The target is a Crp/Fnr family transcriptional regulator from Micrococcales.

Target sequence: MDDVTALLAQARADVTAQSTATVAQRVATTLLRLAEKFGQDSSSGATLIQLPLSRTDLAGMTGSTPESVSRVMSQLRKDGIIDSGRRWTAILDGDRLLATVAASA

Starting minibinder sequence: MSERERIAREALLAAYEGGSEEAREAREELFDLSEKLRKTKSKRLRKLYLELFESFAREYPQEYKNVIEFLKKQ

Folding the sequences together gives this model.
Amino acid sequence: MDDVTALLAQARADVTAQSTATVAQRVATTLLRLAEKFGQDSSSGATLIQLPLSRTDLAGMTGSTPESVSRVMSQLRKDGIIDSGRRWTAILDGDRLLATVAASA
Amino acid sequence: MSERERIAREALLAAYEGGSEEAREAREELFDLSEKLRKTKSKRLRKLYLELFESFAREYPQEYKNVIEFLKKQ
């Protein structure tokens, strides 16, 4: 009985965490997943995603708005965690990006 | 982007109008990367931007030539 109760509690906590993820957490998760699928190592040590990722594309992927995504991306750039251009995004500090996934509000 | 950068980008676009929208975007990206290279003090970021610049230059050799010619006149 205790094992079943613990399993149900963990499942409920997992669902709740996913449903309350902030835009920043969802953007960071999305960038890490894109890096896993399409990323290339740069000689600079960054992970390079050479895809044209618009704010609209990221908003769709994260279930948010282009304005919210733009704000998050700008803050990540200001913090030195990422950099980006029209057809590329670079993860400069993967540990800090991962920490953004884990951060709670 | 600074006002100076905006004016320079507009001048680049005006000087080399024509071609596809893809070619125009390539010119803009090459110019933007050249500005990032000029402005960065980070050796790491210089490596990144140079690698990207060379990648786009290989894919868009005519646009590379146009941007380099434009930059030489600045």

All structures and outcomes here are computed predictions, and none has been checked by experiment.

## Mutant 1

The starting design is the first template. Giving this binder isoleucine in place of Glu51 and tyrosine in place of Phe56 sharply decreases predicted affinity. In the template, Glu51 hydrogen-bonds to target Ser42 and Ser43, while Phe56 rests against target Arg87 and Trp88. The mutant cannot be placed reliably, so it is unclear which change matters more.

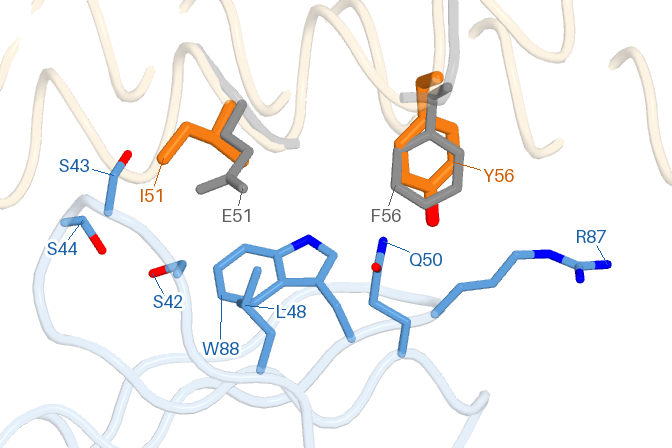
Isoleucine in place of Glu51 and tyrosine in place of Phe56, with old side chains gray, new ones orange, and target residues including Ser42, Arg87 and Trp88 blue. The close-ups each come from a single predicted structure, whose polar contacts are dashed; the text goes by what most predictions agree on, which may be fewer bonds.

## Mutant 2

Glutamine in place of Glu28, histidine in place of Leu33 and leucine in place of Phe56 are expected to hurt badly. His33 still meets target Trp88, but Gln28 gives up the salt bridge to target Arg86, and the smaller Leu56 loses the ring's contacts. Binder Glu29 also loses its hydrogen bond to the target backbone.

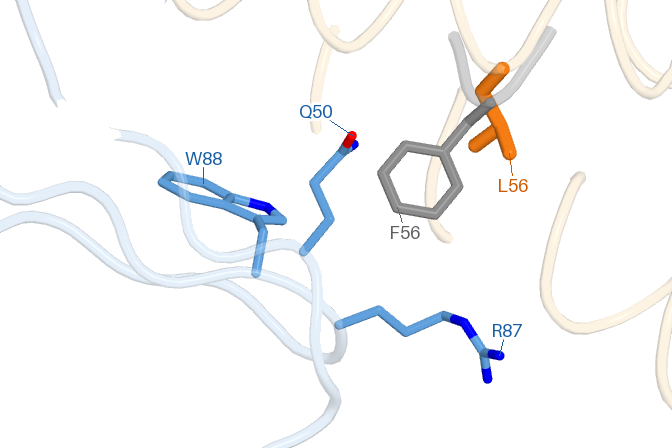
Leucine in place of Phe56, near target Gln50, Arg87 and Trp88.

## Mutant 3

With serine in place of Glu25 and threonine in place of Glu29, predicted affinity increases. Ser25 trades a salt bridge with target Arg87 for a hydrogen bond and packing. Thr29 also leans on that arginine, dropping the glutamate's bonds to target Arg86 and Trp88. Elsewhere, binder Ser55 and Tyr60 gain hydrogen bonds to target Gln50 and Arg87, respectively, so shorter side chains may let the surfaces fit better. This mutant becomes the template.

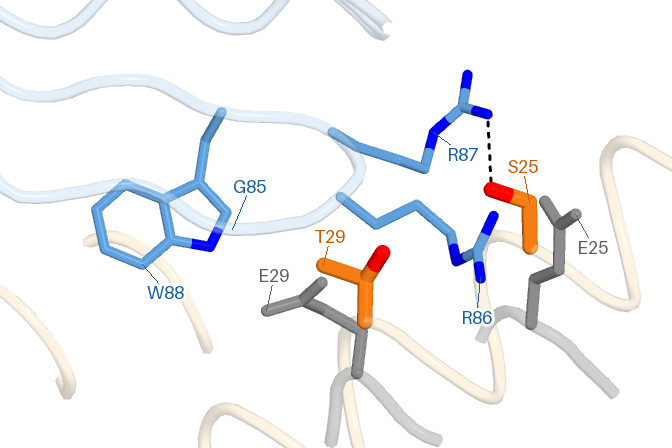
Serine in place of Glu25 and threonine in place of Glu29, beside target Arg86, Arg87 and Trp88.

## Mutant 4

Glutamate in place of Thr29 and tyrosine in place of Phe56 decrease predicted affinity. Both new residues hydrogen-bond to the backbone of target Arg87, and binder Asp32 gains a salt bridge to target Arg86. However, binder Ser25 loses its bond to target Arg87, and binder Leu48 parts from target Leu48. These losses may outweigh the added polar contacts.

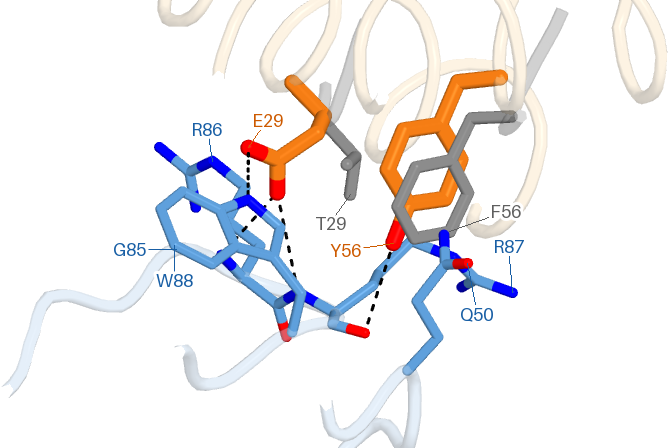
Glutamate in place of Thr29 and tyrosine in place of Phe56, near target Arg86, Arg87 and Trp88.

## Mutant 5

Aspartate in place of Glu28, methionine in place of Lys36 and tryptophan in place of Leu52 are expected to hurt greatly. No dependable complex emerges. Methionine cannot keep the lysine's salt bridge to target Asp83, and tryptophan may be too bulky for the leucine's seat among target Leu48, Gln50 and Trp88.

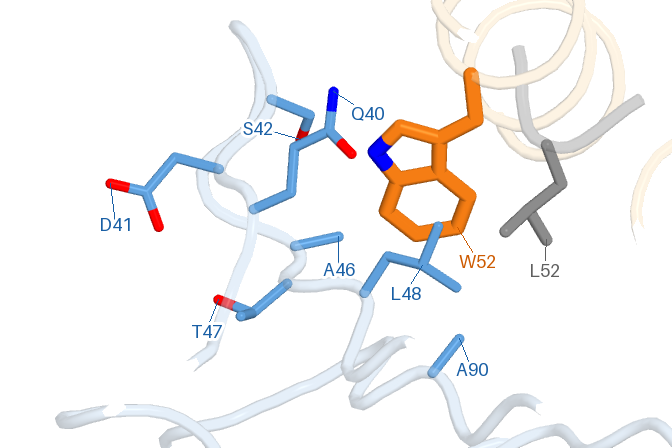
Tryptophan in place of Leu52, with target Gln40, Ser42, Leu48 and Ala90.

## Mutant 6

With arginine in place of Glu28 and methionine in place of Tyr49, predicted affinity decreases steeply, and the binding mode is uncertain. Arg28 would face target Arg86 with a like charge where there was a salt bridge. Met49 lacks both the hydroxyl that bonds to target Asp83 and the ring that lies against target Trp88.

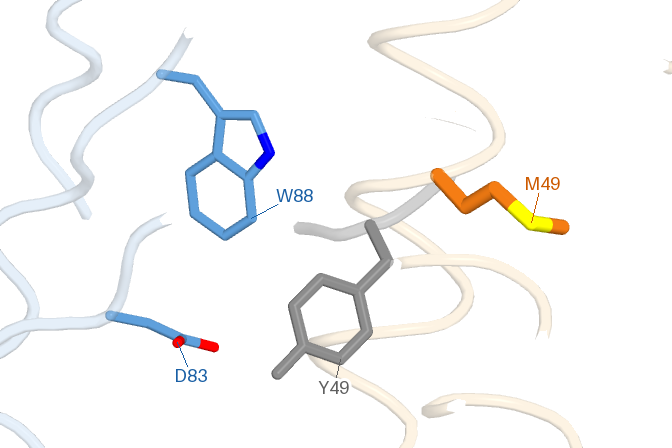
Methionine in place of Tyr49, overlaid on the template's pose near target Asp83 and Trp88.

## Mutant 7

This mutant carries proline in place of Lys47, glutamine in place of Glu51 and aspartate in place of Leu52. Predicted affinity decreases greatly, with no trustworthy pose. Proline may distort the binder's third helix where the lysine meets target Ser43 and Ser44, and aspartate would bring a charge against the hydrophobic target Leu48 and Trp88.

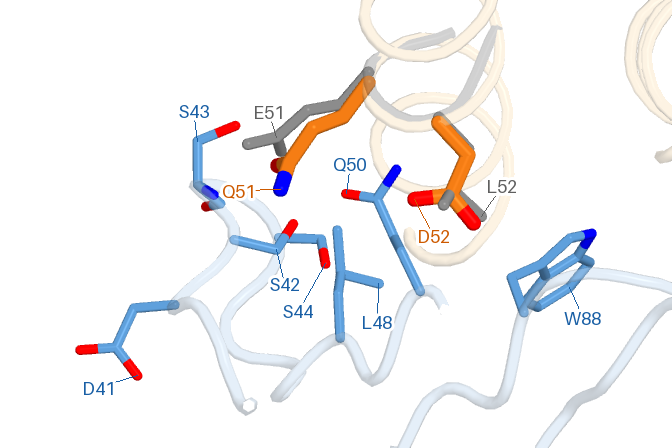
Aspartate in place of Leu52 and glutamine in place of Glu51, overlaid on the template's pose near target Ser42, Leu48 and Trp88.

## Mutant 8

Leucine in place of Glu28, arginine in place of Lys36 and valine in place of binder Leu48 are expected to help. Leu28 loses the salt bridge but still lies along target Arg86. Arg36 keeps the lysine's contacts with target Asp83 and Trp88, and its broader charged group adds a hydrogen bond to the backbone of target Ser84. Val48 only grazes target Leu48 and Ala90, where leucine packed, and binder Thr29 gains a bond to the backbone of target Arg86. The added bonds may explain the gain, though no change is isolated. All three pass into the new template.

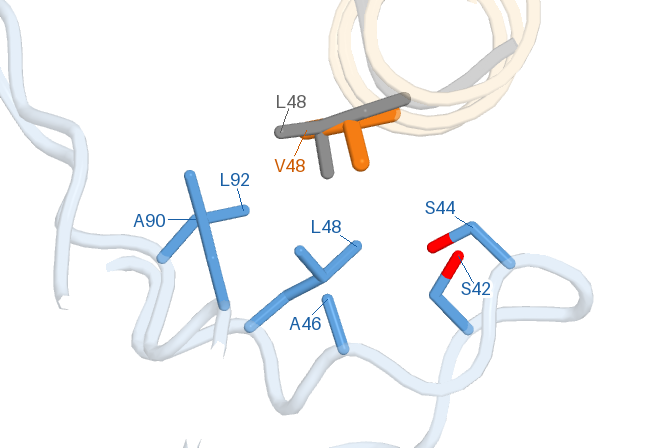
Valine in place of binder Leu48, near target Ala46, Leu48, Ala90 and Leu92.

## Mutant 9

Glutamine in place of Ala26, methionine in place of Leu45 and valine in place of Ser55 bring a large decrease in predicted affinity. Gln26 finds no stable partner, and Met45 touches target Leu92 as leucine did. Val55 lacks the hydroxyl that bonds to target Gln50, a plausible cost, and binder Thr29, Lys47 and Leu52 also lose contacts.

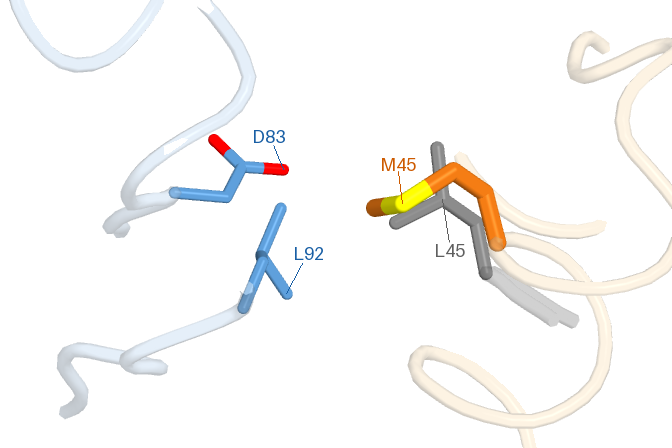
Methionine in place of Leu45, near target Asp83 and Leu92.

## Mutant 10

Methionine in place of Glu22 and isoleucine in place of Phe56 are expected to hurt. Position 22 stays marginal. Phe56 spans target Gln50, Arg87 and Trp88, whereas isoleucine merely brushes the glutamine. Binder Ser25 and Tyr60 also lose their bonds to target Arg87, suggesting that the ring helps position that arginine.

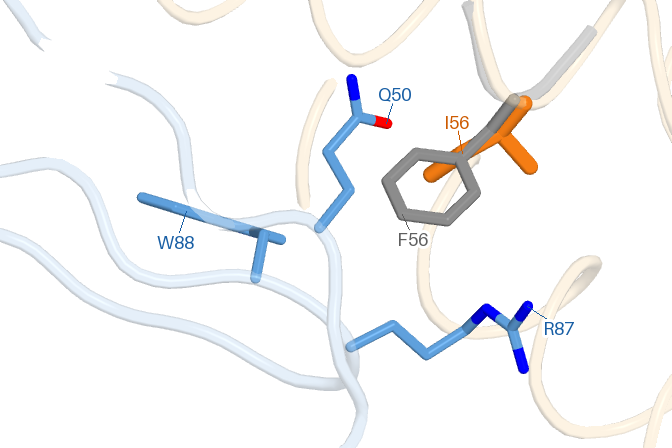
Isoleucine in place of Phe56, beside target Gln50, Arg87 and Trp88.

## Mutant 11

With valine in place of Tyr49, valine in place of Leu52 and glutamate in place of Tyr60, predicted affinity decreases sharply. The binder finds no convincing placement. The short valines probably leave target Trp88 poorly covered, and the tyrosine hydroxyls that bond to target Asp83 and Arg87 are gone.

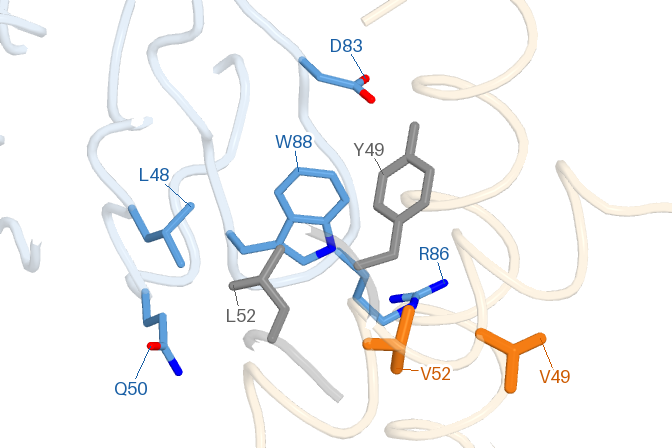
Valines in place of Tyr49 and Leu52, overlaid on the template's pose near target Leu48, Asp83 and Trp88.

## Mutant 12

Glutamate in place of Arg9 and glutamine in place of Glu51 leave predicted affinity about the same. Glu9 removes a like charge near target Arg86 but hardly reaches it. Gln51 keeps the bond to target Ser42 and exchanges those to target Ser43 for contacts with target Asp41 and Leu48. Binder Glu22 also pairs with target Arg87, without evident benefit. The template stays.

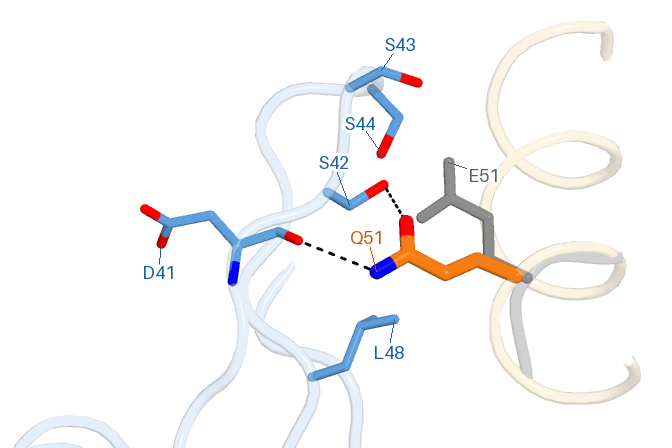
Glutamine in place of Glu51, near target Asp41, Ser42, Ser43 and Leu48.

## Mutant 13

Glutamate in place of Arg9, proline in place of Lys43 and glutamine in place of Glu51 are expected to make little difference. Gln51 behaves as before, and binder position 43 stays off the interface. Glu9 now forms a salt bridge with target Arg86, apparently worth little overall. These changes are not kept.

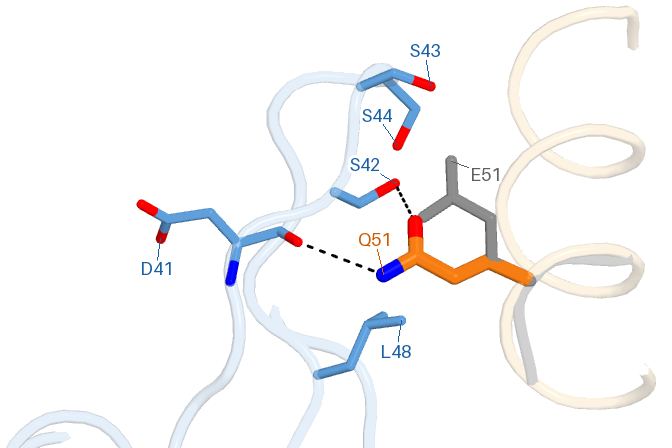
Glutamine in place of Glu51, with target Asp41 through Ser44 and Leu48.

## Mutant 14

With proline in place of Glu17, serine in place of Lys39 and lysine in place of Arg46, predicted affinity is essentially unchanged. None of these positions engages the target steadily, before or after. The salt bridge from binder Glu22 to target Arg87 reappears, and the template is retained.

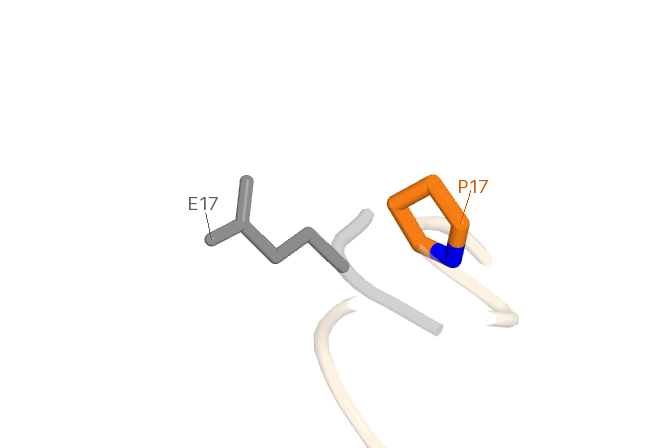
Proline in place of Glu17, with no target residue near enough to show.

## Mutant 15

Lysine in place of Glu22, glycine in place of Leu28 and leucine in place of Arg36 are expected to hurt severely, and the complex is poorly defined. Leu36 cannot make the arginine's polar links to target Asp83 and Ser84. Glycine removes the side chain lying along target Arg86 and may loosen the binder's second helix, while Lys22 could repel target Arg87.

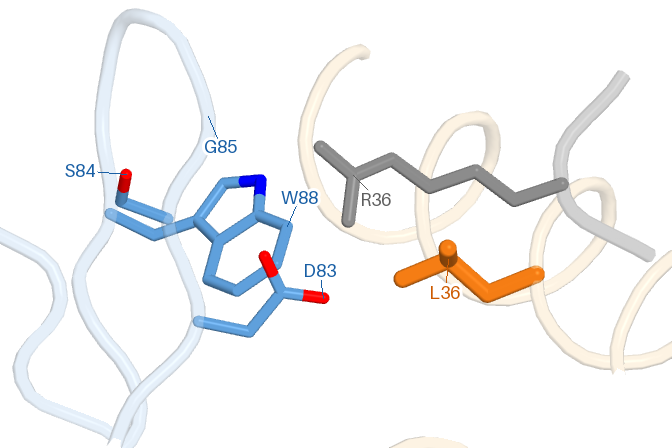
Leucine in place of Arg36, near target Asp83, Ser84 and Trp88.

## Mutant 16

Glutamate in place of Ser25, arginine in place of Leu28 and glutamate in place of Thr29 greatly decrease predicted affinity. Glu25 restores the salt bridge to target Arg87, and Glu29 bonds to target Trp88 and the nearby backbone. Yet Arg28 loses touch with target Arg86, plausibly through repulsion, and binder Phe56 leaves target Gln50.

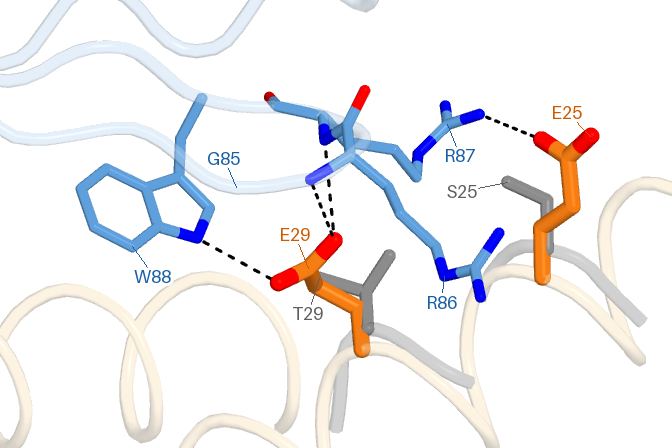
Glutamates in place of Ser25 and Thr29, beside target Arg86, Arg87 and Trp88.

## Mutant 17

Here the binder has tyrosine in place of Arg36, valine in place of Leu45 and aspartate in place of Tyr60, which are expected to hurt badly. No reliable arrangement is found. Tyr36 has no positive charge for target Asp83, and the shorter Val45 and Asp60 may fall short of target Leu92 and Arg87, respectively.

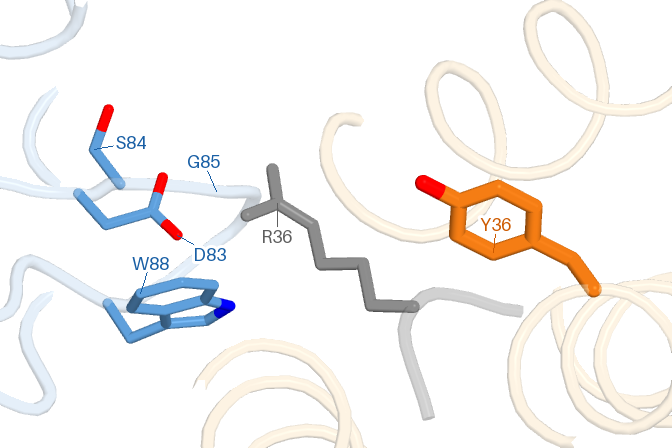
Tyrosine in place of Arg36, overlaid on the template's pose near target Asp83, Ser84 and Trp88.

## Mutant 18

With glutamate in place of Thr29, leucine in place of Val48 and lysine in place of Ser55, predicted affinity decreases. Glu29 gains a bond to target Trp88, the leucine meets target Leu48, and Lys55 bonds to target Gln40 as well as Gln50. But binder Ser25 loses its bond to target Arg87, and binder Leu52 and Phe56 leave target Gln50. The longer side chains may disturb their neighbours' fit.

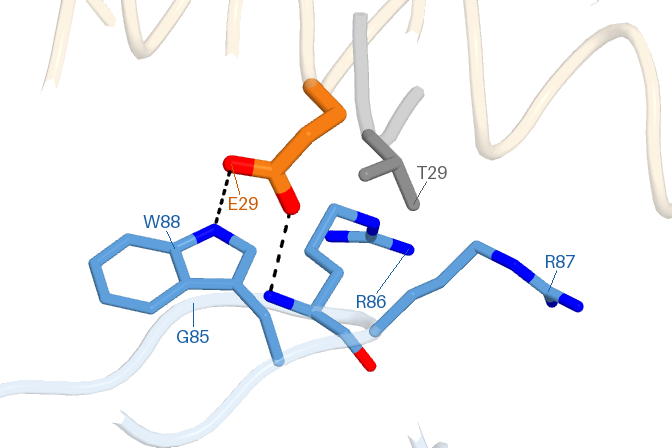
Glutamate in place of Thr29, near target Arg86, Arg87 and Trp88.

## What the target wants

The best design is mutant 8, with far higher predicted affinity than the start. It carries Ser25 and Thr29 from mutant 3, plus Leu28, Arg36 and Val48.

Final sequence: MSERERIAREALLAAYEGGSEEARSARLTLFDLSERLRKTKSKRLRKVYLELFESFAREYPQEYKNVIEFLKKQ

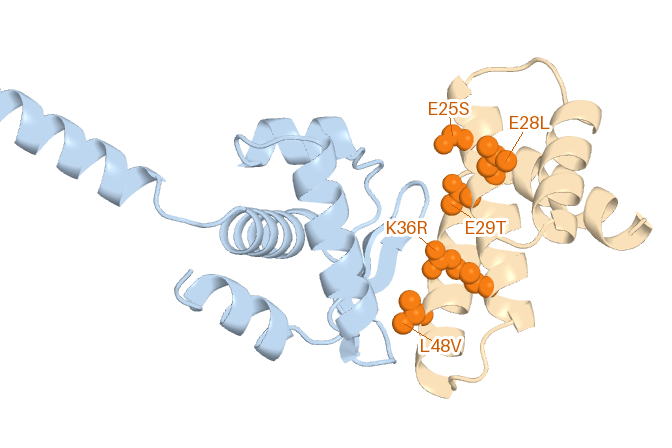
The final complex, with the target pale blue, the binder pale orange and side chains that differ from the start as orange spheres.

Every mutant combines changes, so preferences at single positions are inferences. The predictions favor a hydrophobic cover for target Trp88, built from binder Leu33, Tyr49, Leu52 and Phe56, with Leu45 against target Leu92. Every mutant that alters Tyr49, Leu52 or Phe56 fares worse. Target Asp83 is best served by the hydroxyl of Tyr49 and a positive residue at binder position 36, where arginine also reaches the target backbone.

Around target Arg86 and Arg87, the predictions favor fit over added opposite charge: small hydroxyl side chains at binder positions 25 and 29, leucine at 28 and tyrosine at 60. Binder Ser55 suits target Gln50, and either glutamate or glutamine at 51 can bond to target Ser42. Binder positions 9, 17, 39, 43 and 46 appear tolerant.

The predictions argue against arginine at binder position 28, an uncharged residue at 36, an acid at 60, and a change of size or charge at 52. They also disfavor glutamate at 29, which adds hydrogen bonds yet accompanies lower predicted affinity each time it returns.